# Mutating a minibinder against a SnoaL-like protein

Target, a SnoaL-like protein from Paenibacillaceae (possibly a single domain of it): MAEDNTRYEQVKMVCGEDCGNAPKKEFLRAFNAAFVCNDIDFIHEKTIEDIHWNIIGRNTLQGKDQVFGMLRKLMDKTPTELIISNIITHGYSGSLNGILNLENNMSYAFCNIFRFNSSLNKTKIKEITSYIIDISK

Starting minibinder, 88 residues: SDITEEEFFNILESLGITDVYKAEDVREMLEGMADKNGLITEKQYRFVLYGPEHPSLKEVAEIFPNVKPKDLPEYREFIEDIKADIHQ

The two are predicted to dock like this:
Amino acid sequence: MAEDNTRYEQVKMVCGEDCGNAPKKEFLRAFNAAFVCNDIDFIHEKTIEDIHWNIIGRNTLQGKDQVFGMLRKLMDKTPTELIISNIITHGYSGSLNGILNLENNMSYAFCNIFRFNSSLNKTKIKEITSYIIDISK
Amino acid sequence: SDITEEEFFNILESLGITDVYKAEDVREMLEGMADKNGLITEKQYRFVLYGPEHPSLKEVAEIFPNVKPKDLPEYREFIEDIKADIHQ
Repeated sequence: MAEDNTRYEQVKMVCGEDCGNAPKKEFLRAFNAAFVCNDIDFIHEKTIEDIHWNIIGRNTLQGKDQVFGMLRKLMDKTPTELIISNIITHGYSGSLNGILNLENNMSYAFCNIFRFNSSLNKTKIKEITSYIIDISK
Repeated sequence: SDITEEEFFNILESLGITDVYKAEDVREMLEGMADKNGLITEKQYRFVLYGPEHPSLKEVAEIFPNVKPKDLPEYREFIEDIKADIHQ
């Protein structure tokens, strides 16, 4: 058994009334949960090869190698709770904001803006812009 | 009367839809809506253009019998996007 997967099985997932059940909203919910749960296979499957990830004020990442490298760094801390406040989708765009609580009383407020390559059967993320604010303590 | 999926595409294009959506994505959706002869009925295209802004899955299923049940949520979502963008 992978011990890393065991530490993510206890993450509390909370989503507000605005999360909805539209396919793009469910996709974004699952995608962000995969970040928190370190589900690398899901993230790999659901992103394009030349994905761009801009973490405003911190990093600009291009291509899967850089994105997964950053994910491994970010997933070094054990998450305890993912609170999703809003999911808004339209056309080829979506946004999701919330709070990520981690071990040792660390907390981050975040907003992720997504661009899809969108087709009915083959939706993948092509671009992510992230605003991440440390709200610990 | 009935129109072809290409004729309906041209109508949507004239209403500005390809300023927002890729033509290939729109054509793929219309192909799934059309019957075996490539036709979309007047009731069907009027539903997209003039029907509810937020149709139920049941309404979509009744209007588009050729859409597989597993695809209905995506078709509803696309119809909602189209209606939002052609009537700004």

The site on the target takes in helical Pro23 and Lys24, His90 on a strand, the adjoining loop residues Gly91 and Tyr92, and a loop from Asn117 to Thr123. The binder meets Tyr92 with loop residues Tyr21 and Lys22 and with Asp25 of helix 2, while its helix 5 runs past Pro23, Lys24 and His90.

All structures and outcomes here are computed predictions, with no lab measurement behind them. Each round mutates the binder that is the current lead, beginning with the starting design.

## Round 1: Glu74→Leu + Glu77→Tyr

In the Glu74→Leu + Glu77→Tyr variant, predicted binding is much weaker than in the current lead. Both helix 5 glutamates normally rest against target Pro23, with Glu74 also reaching Leu120 and Glu77 hydrogen-bonding to the Lys24 backbone. The variant has no reliable pose, so losing that bond is only a possible cause.

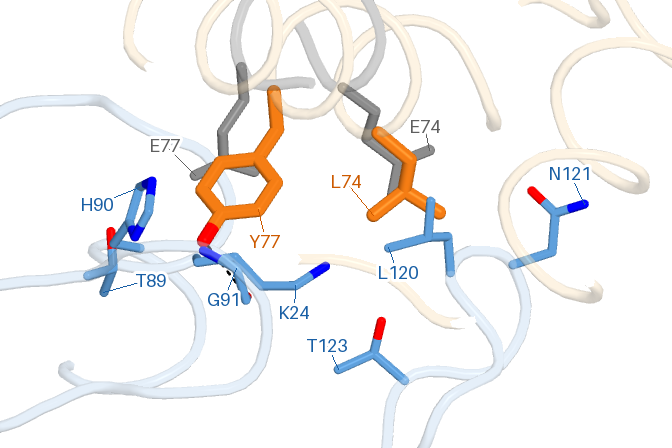
Glu74→Leu + Glu77→Tyr near target Lys24, His90 and Leu120, with old side chains gray, new ones orange and target residues blue. These views use one predicted model apiece and draw its polar contacts as dashes; the text goes by what most predictions agree on, which may be fewer bonds.

## Round 2: Lys22→His + Pro73→Asp

Consider Lys22→His + Pro73→Asp, which is predicted to worsen binding sharply. In the lead, Lys22 hydrogen-bonds to target Tyr92 and the Asn117 backbone, and Pro73 in helix 5 lies against target Pro23. The variant cannot be placed with confidence. Histidine may lack lysine's reach, and aspartate may suit the nonpolar proline ring poorly.

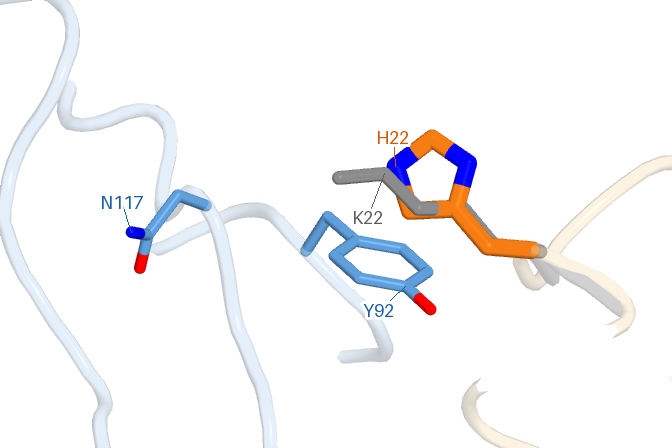
Lys22→His, overlaid on the lead's pose, with target Tyr92 and Asn117.

## Round 3: Lys70→Glu + Glu74→Trp

The Lys70→Glu + Glu74→Trp variant is a stronger predicted binder than the current lead. In helix 5, position 70 goes from no steady contact to grazing target Asn121. Trp74 keeps the glutamate's contacts with target Pro23 and Leu120, spreads onto Lys24, Ser119, Asn121 and Thr123, and hydrogen-bonds to Asn121. The broad indole plausibly fills the space between the target's helix and loop, though neither mutation is tested alone. Both are carried forward.

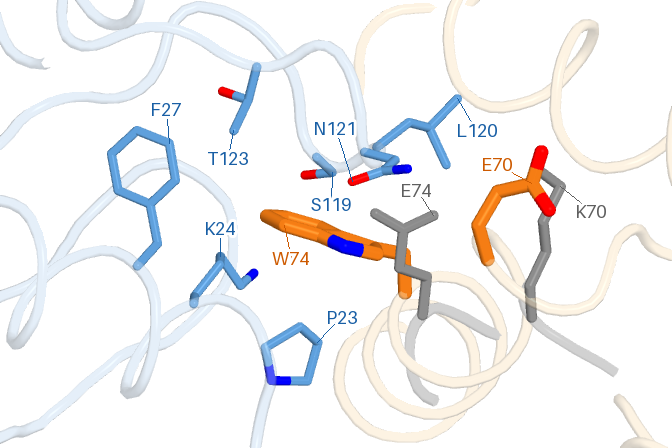
Lys70→Glu + Glu74→Trp with target Pro23, Lys24, Leu120 and Asn121.

## Round 4: Tyr21→Phe + Ala84→Gly

With Tyr21→Phe + Ala84→Gly, the modelled hold on the target is far weaker than the lead's. Without its hydroxyl, ring 21 stays on target Tyr92 but trades Gly91 for Ser119. Gly84 gives up a faint contact with target His90 and may loosen helix 5, where Trp74, Tyr75 and Phe78 all lose interactions with the target loop.

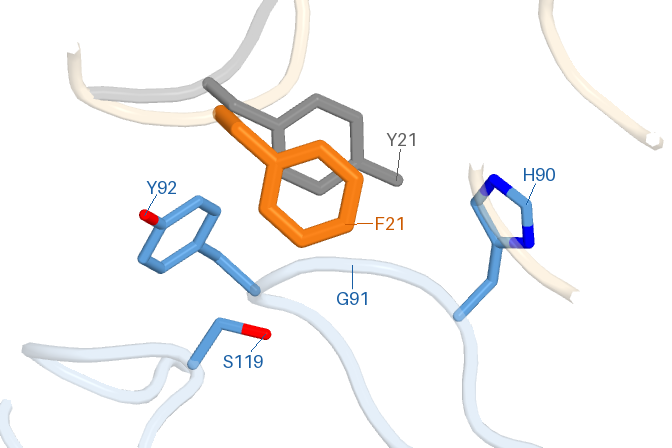
Tyr21→Phe with target Gly91, Tyr92 and Ser119.

## Round 5: Tyr21→Glu + Asp81→Asn

Tyr21→Glu + Asp81→Asn is expected to impair binding severely, and no dependable pose emerges. Glu21 removes the ring lying on target Gly91 and Tyr92. In helix 5, Asp81 forms a salt bridge with target Lys24 and hydrogen-bonds to His90 and the Gly91 backbone, and neutral asparagine cannot keep the charge pairing. Either loss could matter.

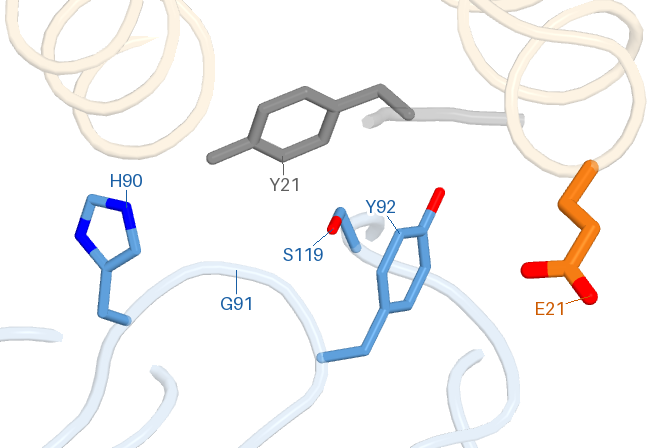
Tyr21→Glu, overlaid on the lead's pose, with target Gly91 and Tyr92.

## Round 6: Lys22→Pro + Trp74→Tyr

The Lys22→Pro + Trp74→Tyr variant is computed to be a weaker binder than the current lead. Pro22 still touches target Tyr92, but with neither a backbone NH nor an amine it loses lysine's hydrogen bonds to Tyr92 and Asn117. The smaller Tyr74 covers only target Pro23, Leu120 and Asn121. A new backbone bond from binder Val20 to Tyr92 apparently does not compensate.

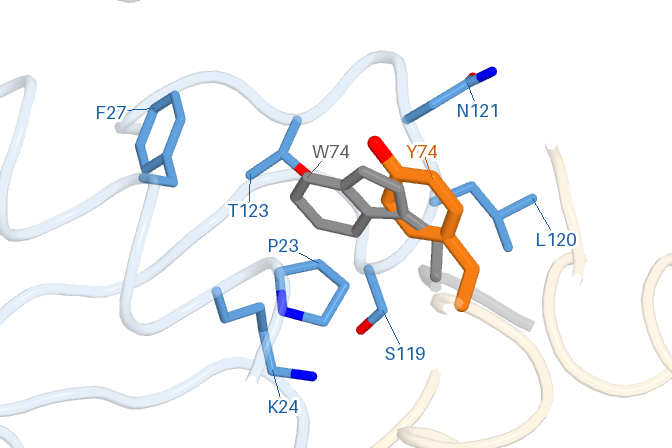
Trp74→Tyr with target Pro23, Leu120 and Asn121.

## Round 7: Tyr21→Leu + Trp74→Tyr

In the Tyr21→Leu + Trp74→Tyr variant, predicted binding falls far below the lead's. Tyr74 has the same reduced footprint as before, Leu21 only brushes target Gly91 and Tyr92, and binder Asp25 lets go of target Ser118. Since round 6 shares Tyr74, the steeper drop suggests that Leu21 costs more than Pro22 in this setting, perhaps because branched leucine cannot lie flat like a ring.

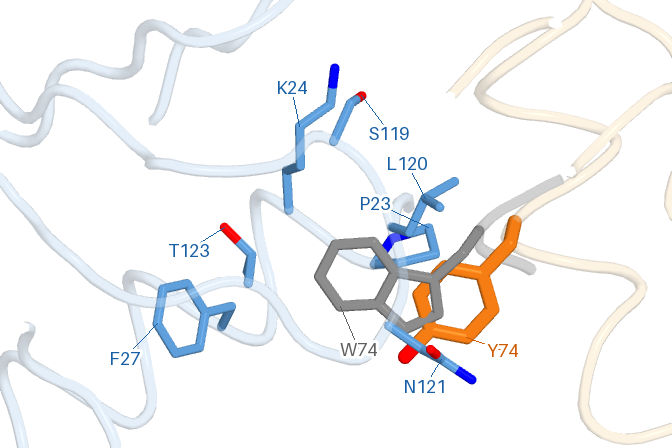
Trp74→Tyr among target Pro23, Lys24, Leu120 and Thr123.

## Round 8: Pro73→Asn + Arg76→Met

Consider Pro73→Asn + Arg76→Met, which greatly weakens modelled binding. Asn73 preserves the contact with target Pro23, but methionine's side chain cannot donate arginine's hydrogen bond to the backbone of target Asn21. Binder Trp74 also loses its bond to target Asn121. Proline's rigidity, arginine's bond or both may help position this part of helix 5.

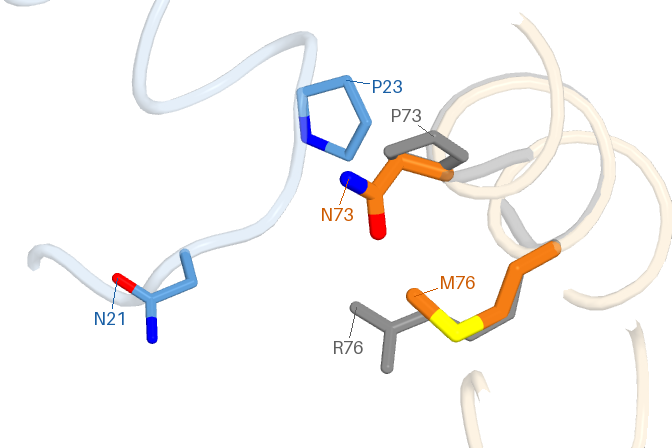
Pro73→Asn + Arg76→Met with target Asn21 and Pro23.

## Round 9: Asp25→Gln + Asp85→Ser

The Asp25→Gln + Asp85→Ser variant is a much weaker predicted binder than the current lead, with no trustworthy pose. Asp25 normally hydrogen-bonds to target Tyr92, Ser118 and the Ser119 backbone, while Asp85 in helix 5 bonds to target His90. Glutamine may be too long for the first network, and serine too short to reach the histidine.

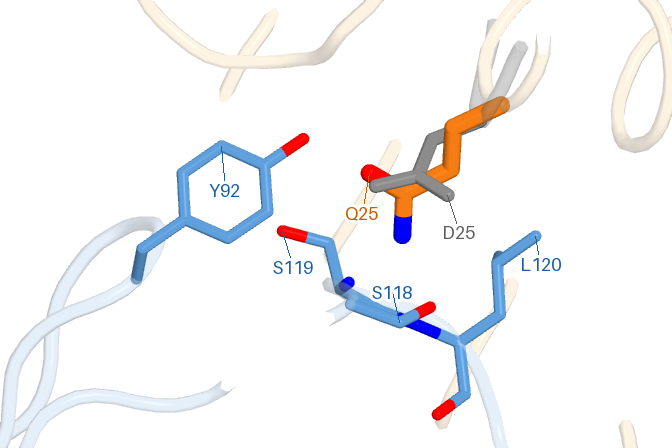
Asp25→Gln, overlaid on the lead's pose, with target Tyr92, Ser118 and Ser119.

## Round 10: Glu28→Val + Asp71→Val

With Glu28→Val + Asp71→Val, computed binding is far weaker than in the lead. Local contacts do not explain this: position 28 still meets target Leu120, and position 71 still grazes Asn121. However, binder Asp25 loses its bond to target Ser118 and shifts toward Leu120. Valine is a poor helix former and may disturb helix 2 or helix 5.

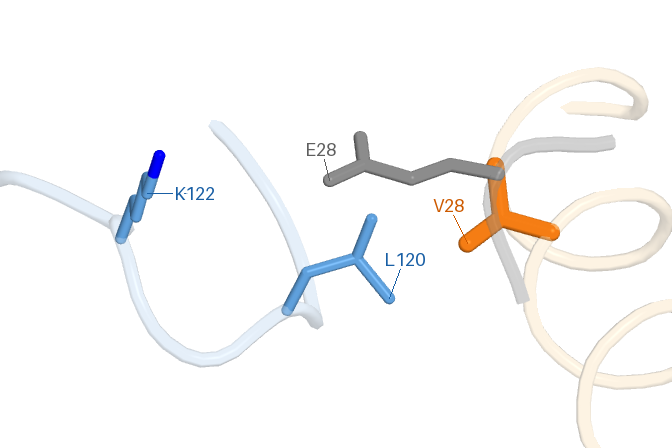
Glu28→Val with target Leu120 and Lys122.

## Round 11: Glu53→Ala + Ile82→Leu

Glu53→Ala + Ile82→Leu is predicted to improve binding. Neither loop position 53 nor position 82 in helix 5 steadily touches the target before or after, so the contacts offer no explanation. An effect on the binder's own fold is possible, as leucine favors helices more than isoleucine does. Both mutations join the lead.

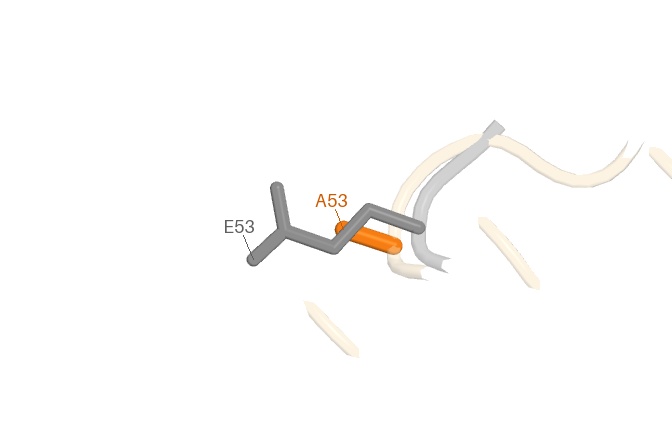
Glu53→Ala, with no target residue near enough to draw.

## Round 12: Tyr21→Met + Pro73→Phe

The Tyr21→Met + Pro73→Phe variant is expected to bind much more weakly than the current lead, and its placement is uncertain. Flexible methionine replaces the ring on target Gly91 and Tyr92, and bulky phenylalanine replaces the compact contact with target Pro23. Either change of shape could spoil the fit.

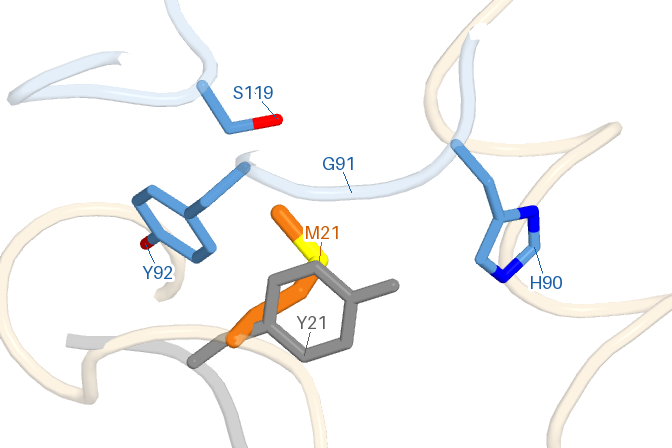
Tyr21→Met with target His90, Gly91 and Tyr92.

## Round 13: Lys22→His + Trp74→Leu

In the Lys22→His + Trp74→Leu variant, the modelled association is weaker than the lead's. His22 retains the backbone hydrogen bond to target Tyr92 but misses Asn117. Leu74 reaches only target Pro23, suggesting that hydrophobicity without tryptophan's breadth is not enough. Binder Glu28 also loses its salt bridge with target Lys122.

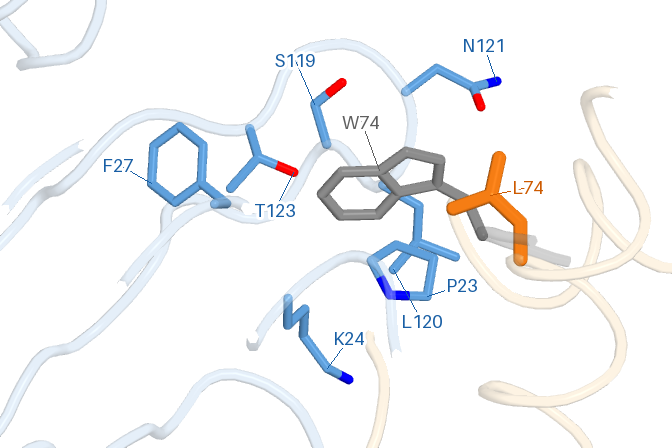
Trp74→Leu with target Pro23, Phe27 and Leu120.

## Round 14: Asp25→His + Trp74→Phe

Consider Asp25→His + Trp74→Phe, which is predicted to reduce binding greatly and leaves no reliable pose. Histidine probably cannot reproduce aspartate's hydrogen bonds to target Tyr92, Ser118 and Ser119. Phenylalanine offers less surface than tryptophan and has no side-chain donor for target Asn121. Their separate effects are unknown.

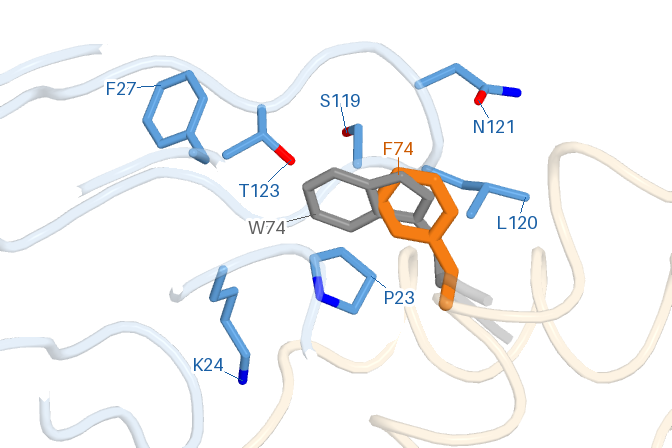
Trp74→Phe with target Pro23, Asn121 and Thr123.

## Round 15: Lys22→Pro + Trp74→Tyr

The Lys22→Pro + Trp74→Tyr variant, now built with Ala53 and Leu82, is again a weaker predicted binder than the current lead. Pro22 stays against target Tyr92 without lysine's hydrogen bonds, and Tyr74 touches just target Pro23 and Asn121. Binder Pro73 also slips off Pro23. As in round 6, lost bonds and reduced coverage are likely causes.

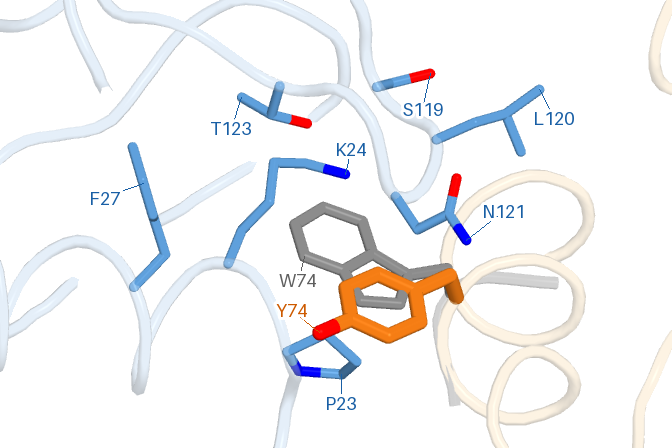
Trp74→Tyr beside target Pro23, Ser119 and Asn121.

## Round 16: Glu5→Lys + Glu28→Tyr

With Glu5→Lys + Glu28→Tyr, computed binding is stronger than in the lead. Position 5 in helix 1 has no steady target contact in either form. Tyr28 gives up the salt bridge to target Lys122 but still lies against Leu120 and Lys122, whose nonpolar carbons may suit a ring. No new contact accounts for the gain. Both mutations are kept.

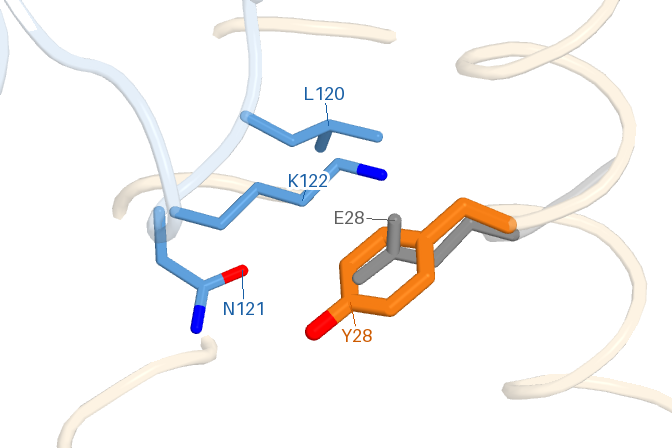
Glu28→Tyr with target Leu120, Asn121 and Lys122.

## Round 17: Tyr28→Glu + Met29→Phe

Tyr28→Glu + Met29→Phe is expected to leave binding about the same, and the lead is unchanged. The restored Glu28 touches target Leu120 but not Lys122, while Phe29, like methionine, only skims Leu120. Either Tyr28 contributes little or Phe29 offsets its removal, so the previous gain cannot be assigned to tyrosine alone.

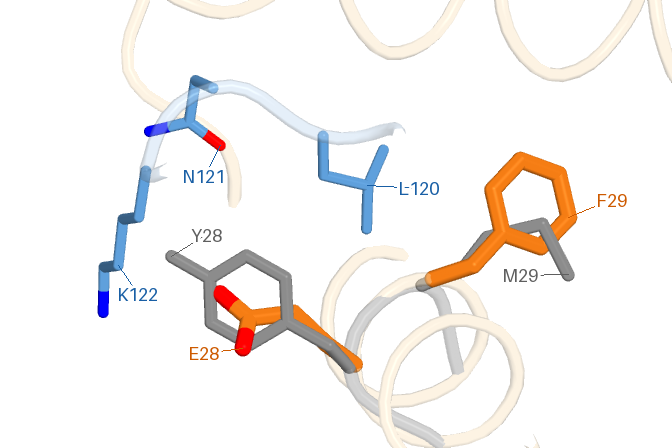
Tyr28→Glu + Met29→Phe with target Leu120 and Lys122.

## Round 18: Lys22→Pro + Tyr28→Glu

The Lys22→Pro + Tyr28→Glu variant is modelled as a far weaker binder than the current lead and cannot be confidently placed. It removes the donors for target Tyr92 and Asn117, along with the ring on target Leu120 and Lys122. Proline is the likelier culprit, since earlier leads carry Glu28, but the contacts do not explain why this drop exceeds those of the other Pro22 variants.

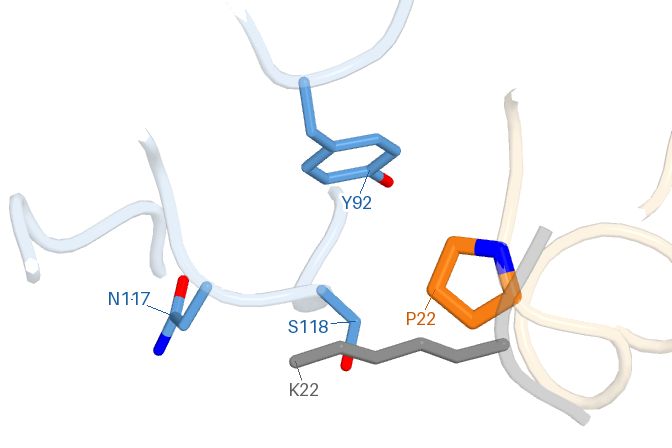
Lys22→Pro with target Tyr92, Asn117 and Ser118.

## Round 19: Glu24→Gly + Tyr75→Val

In the Glu24→Gly + Tyr75→Val variant, predicted binding is much weaker than in the lead. Binder Glu24 loses its salt bridge with target Lys122, and Val75 falls short of target Leu120, which the tyrosine reaches. Helices 2 and 5 thus both lose a hold on the same target loop, and glycine and valine may also make them less stable.

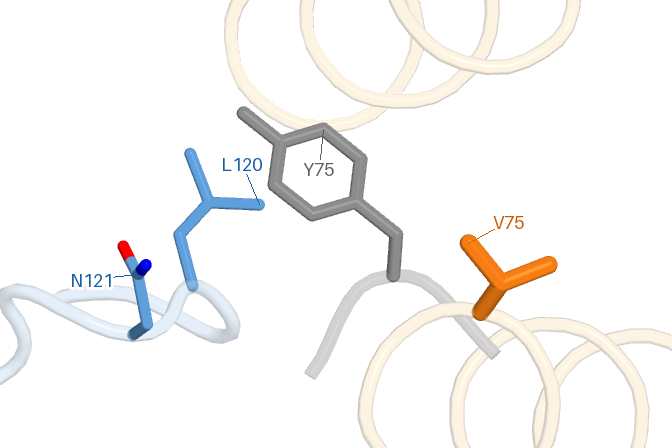
Tyr75→Val with target Leu120 and Asn121.

## Glu5→Lys + Glu28→Tyr + Glu53→Ala + Lys70→Glu + Glu74→Trp + Ile82→Leu

The best design overall is the lead from round 16: SDITKEEFFNILESLGITDVYKAEDVRYMLEGMADKNGLITEKQYRFVLYGPAHPSLKEVAEIFPNVKPEDLPWYREFIEDLKADIHQ

It combines the mutations of rounds 3, 11 and 16, has a confidently modelled interface, and is predicted to bind far better than the starting design.

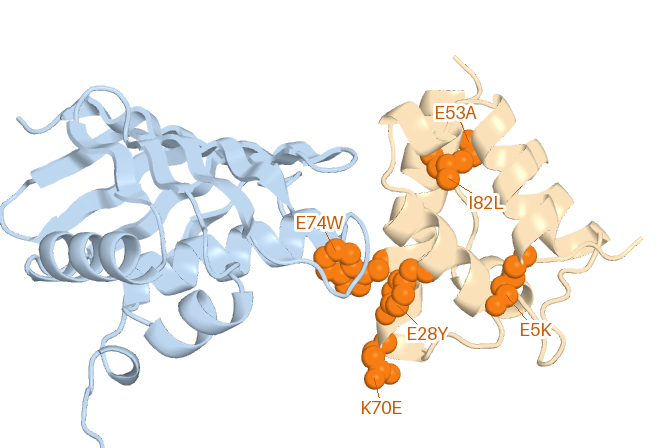
The final complex, with the target pale blue, the binder pale orange and the side chains that differ from the start as orange spheres.

## What this target wants from a binder

The predictions favor a large aromatic at binder position 74, where tryptophan ends up against target Pro23, Lys24, Phe27, Leu120, Asn121 and Thr123. Nearby, compact Pro73 meets target Pro23, and the rings of Tyr75 and Phe78 cover target Leu120. Acidic side chains complete helix 5: Glu77 and Asp81 pair with target Lys24, Asp81 and Asp85 bond to His90, and Asp71 bonds to Asn121.

Across the site, they favor Tyr21 against target Tyr92, Lys22 with a free backbone NH and the reach for target Asn117, a short carboxylate at 25 between target Tyr92 and Ser118, and an acid at 24 facing target Lys122. Binder position 28 accommodates tyrosine or glutamate.

They disfavor smaller residues at 74, any tested replacement of Tyr21, Lys22, Asp25 or Pro73, removal of the acids facing target Lys24 and His90, and glycine or valine at the helical positions tried. Because every round pairs mutations, these preferences for individual positions remain inferences.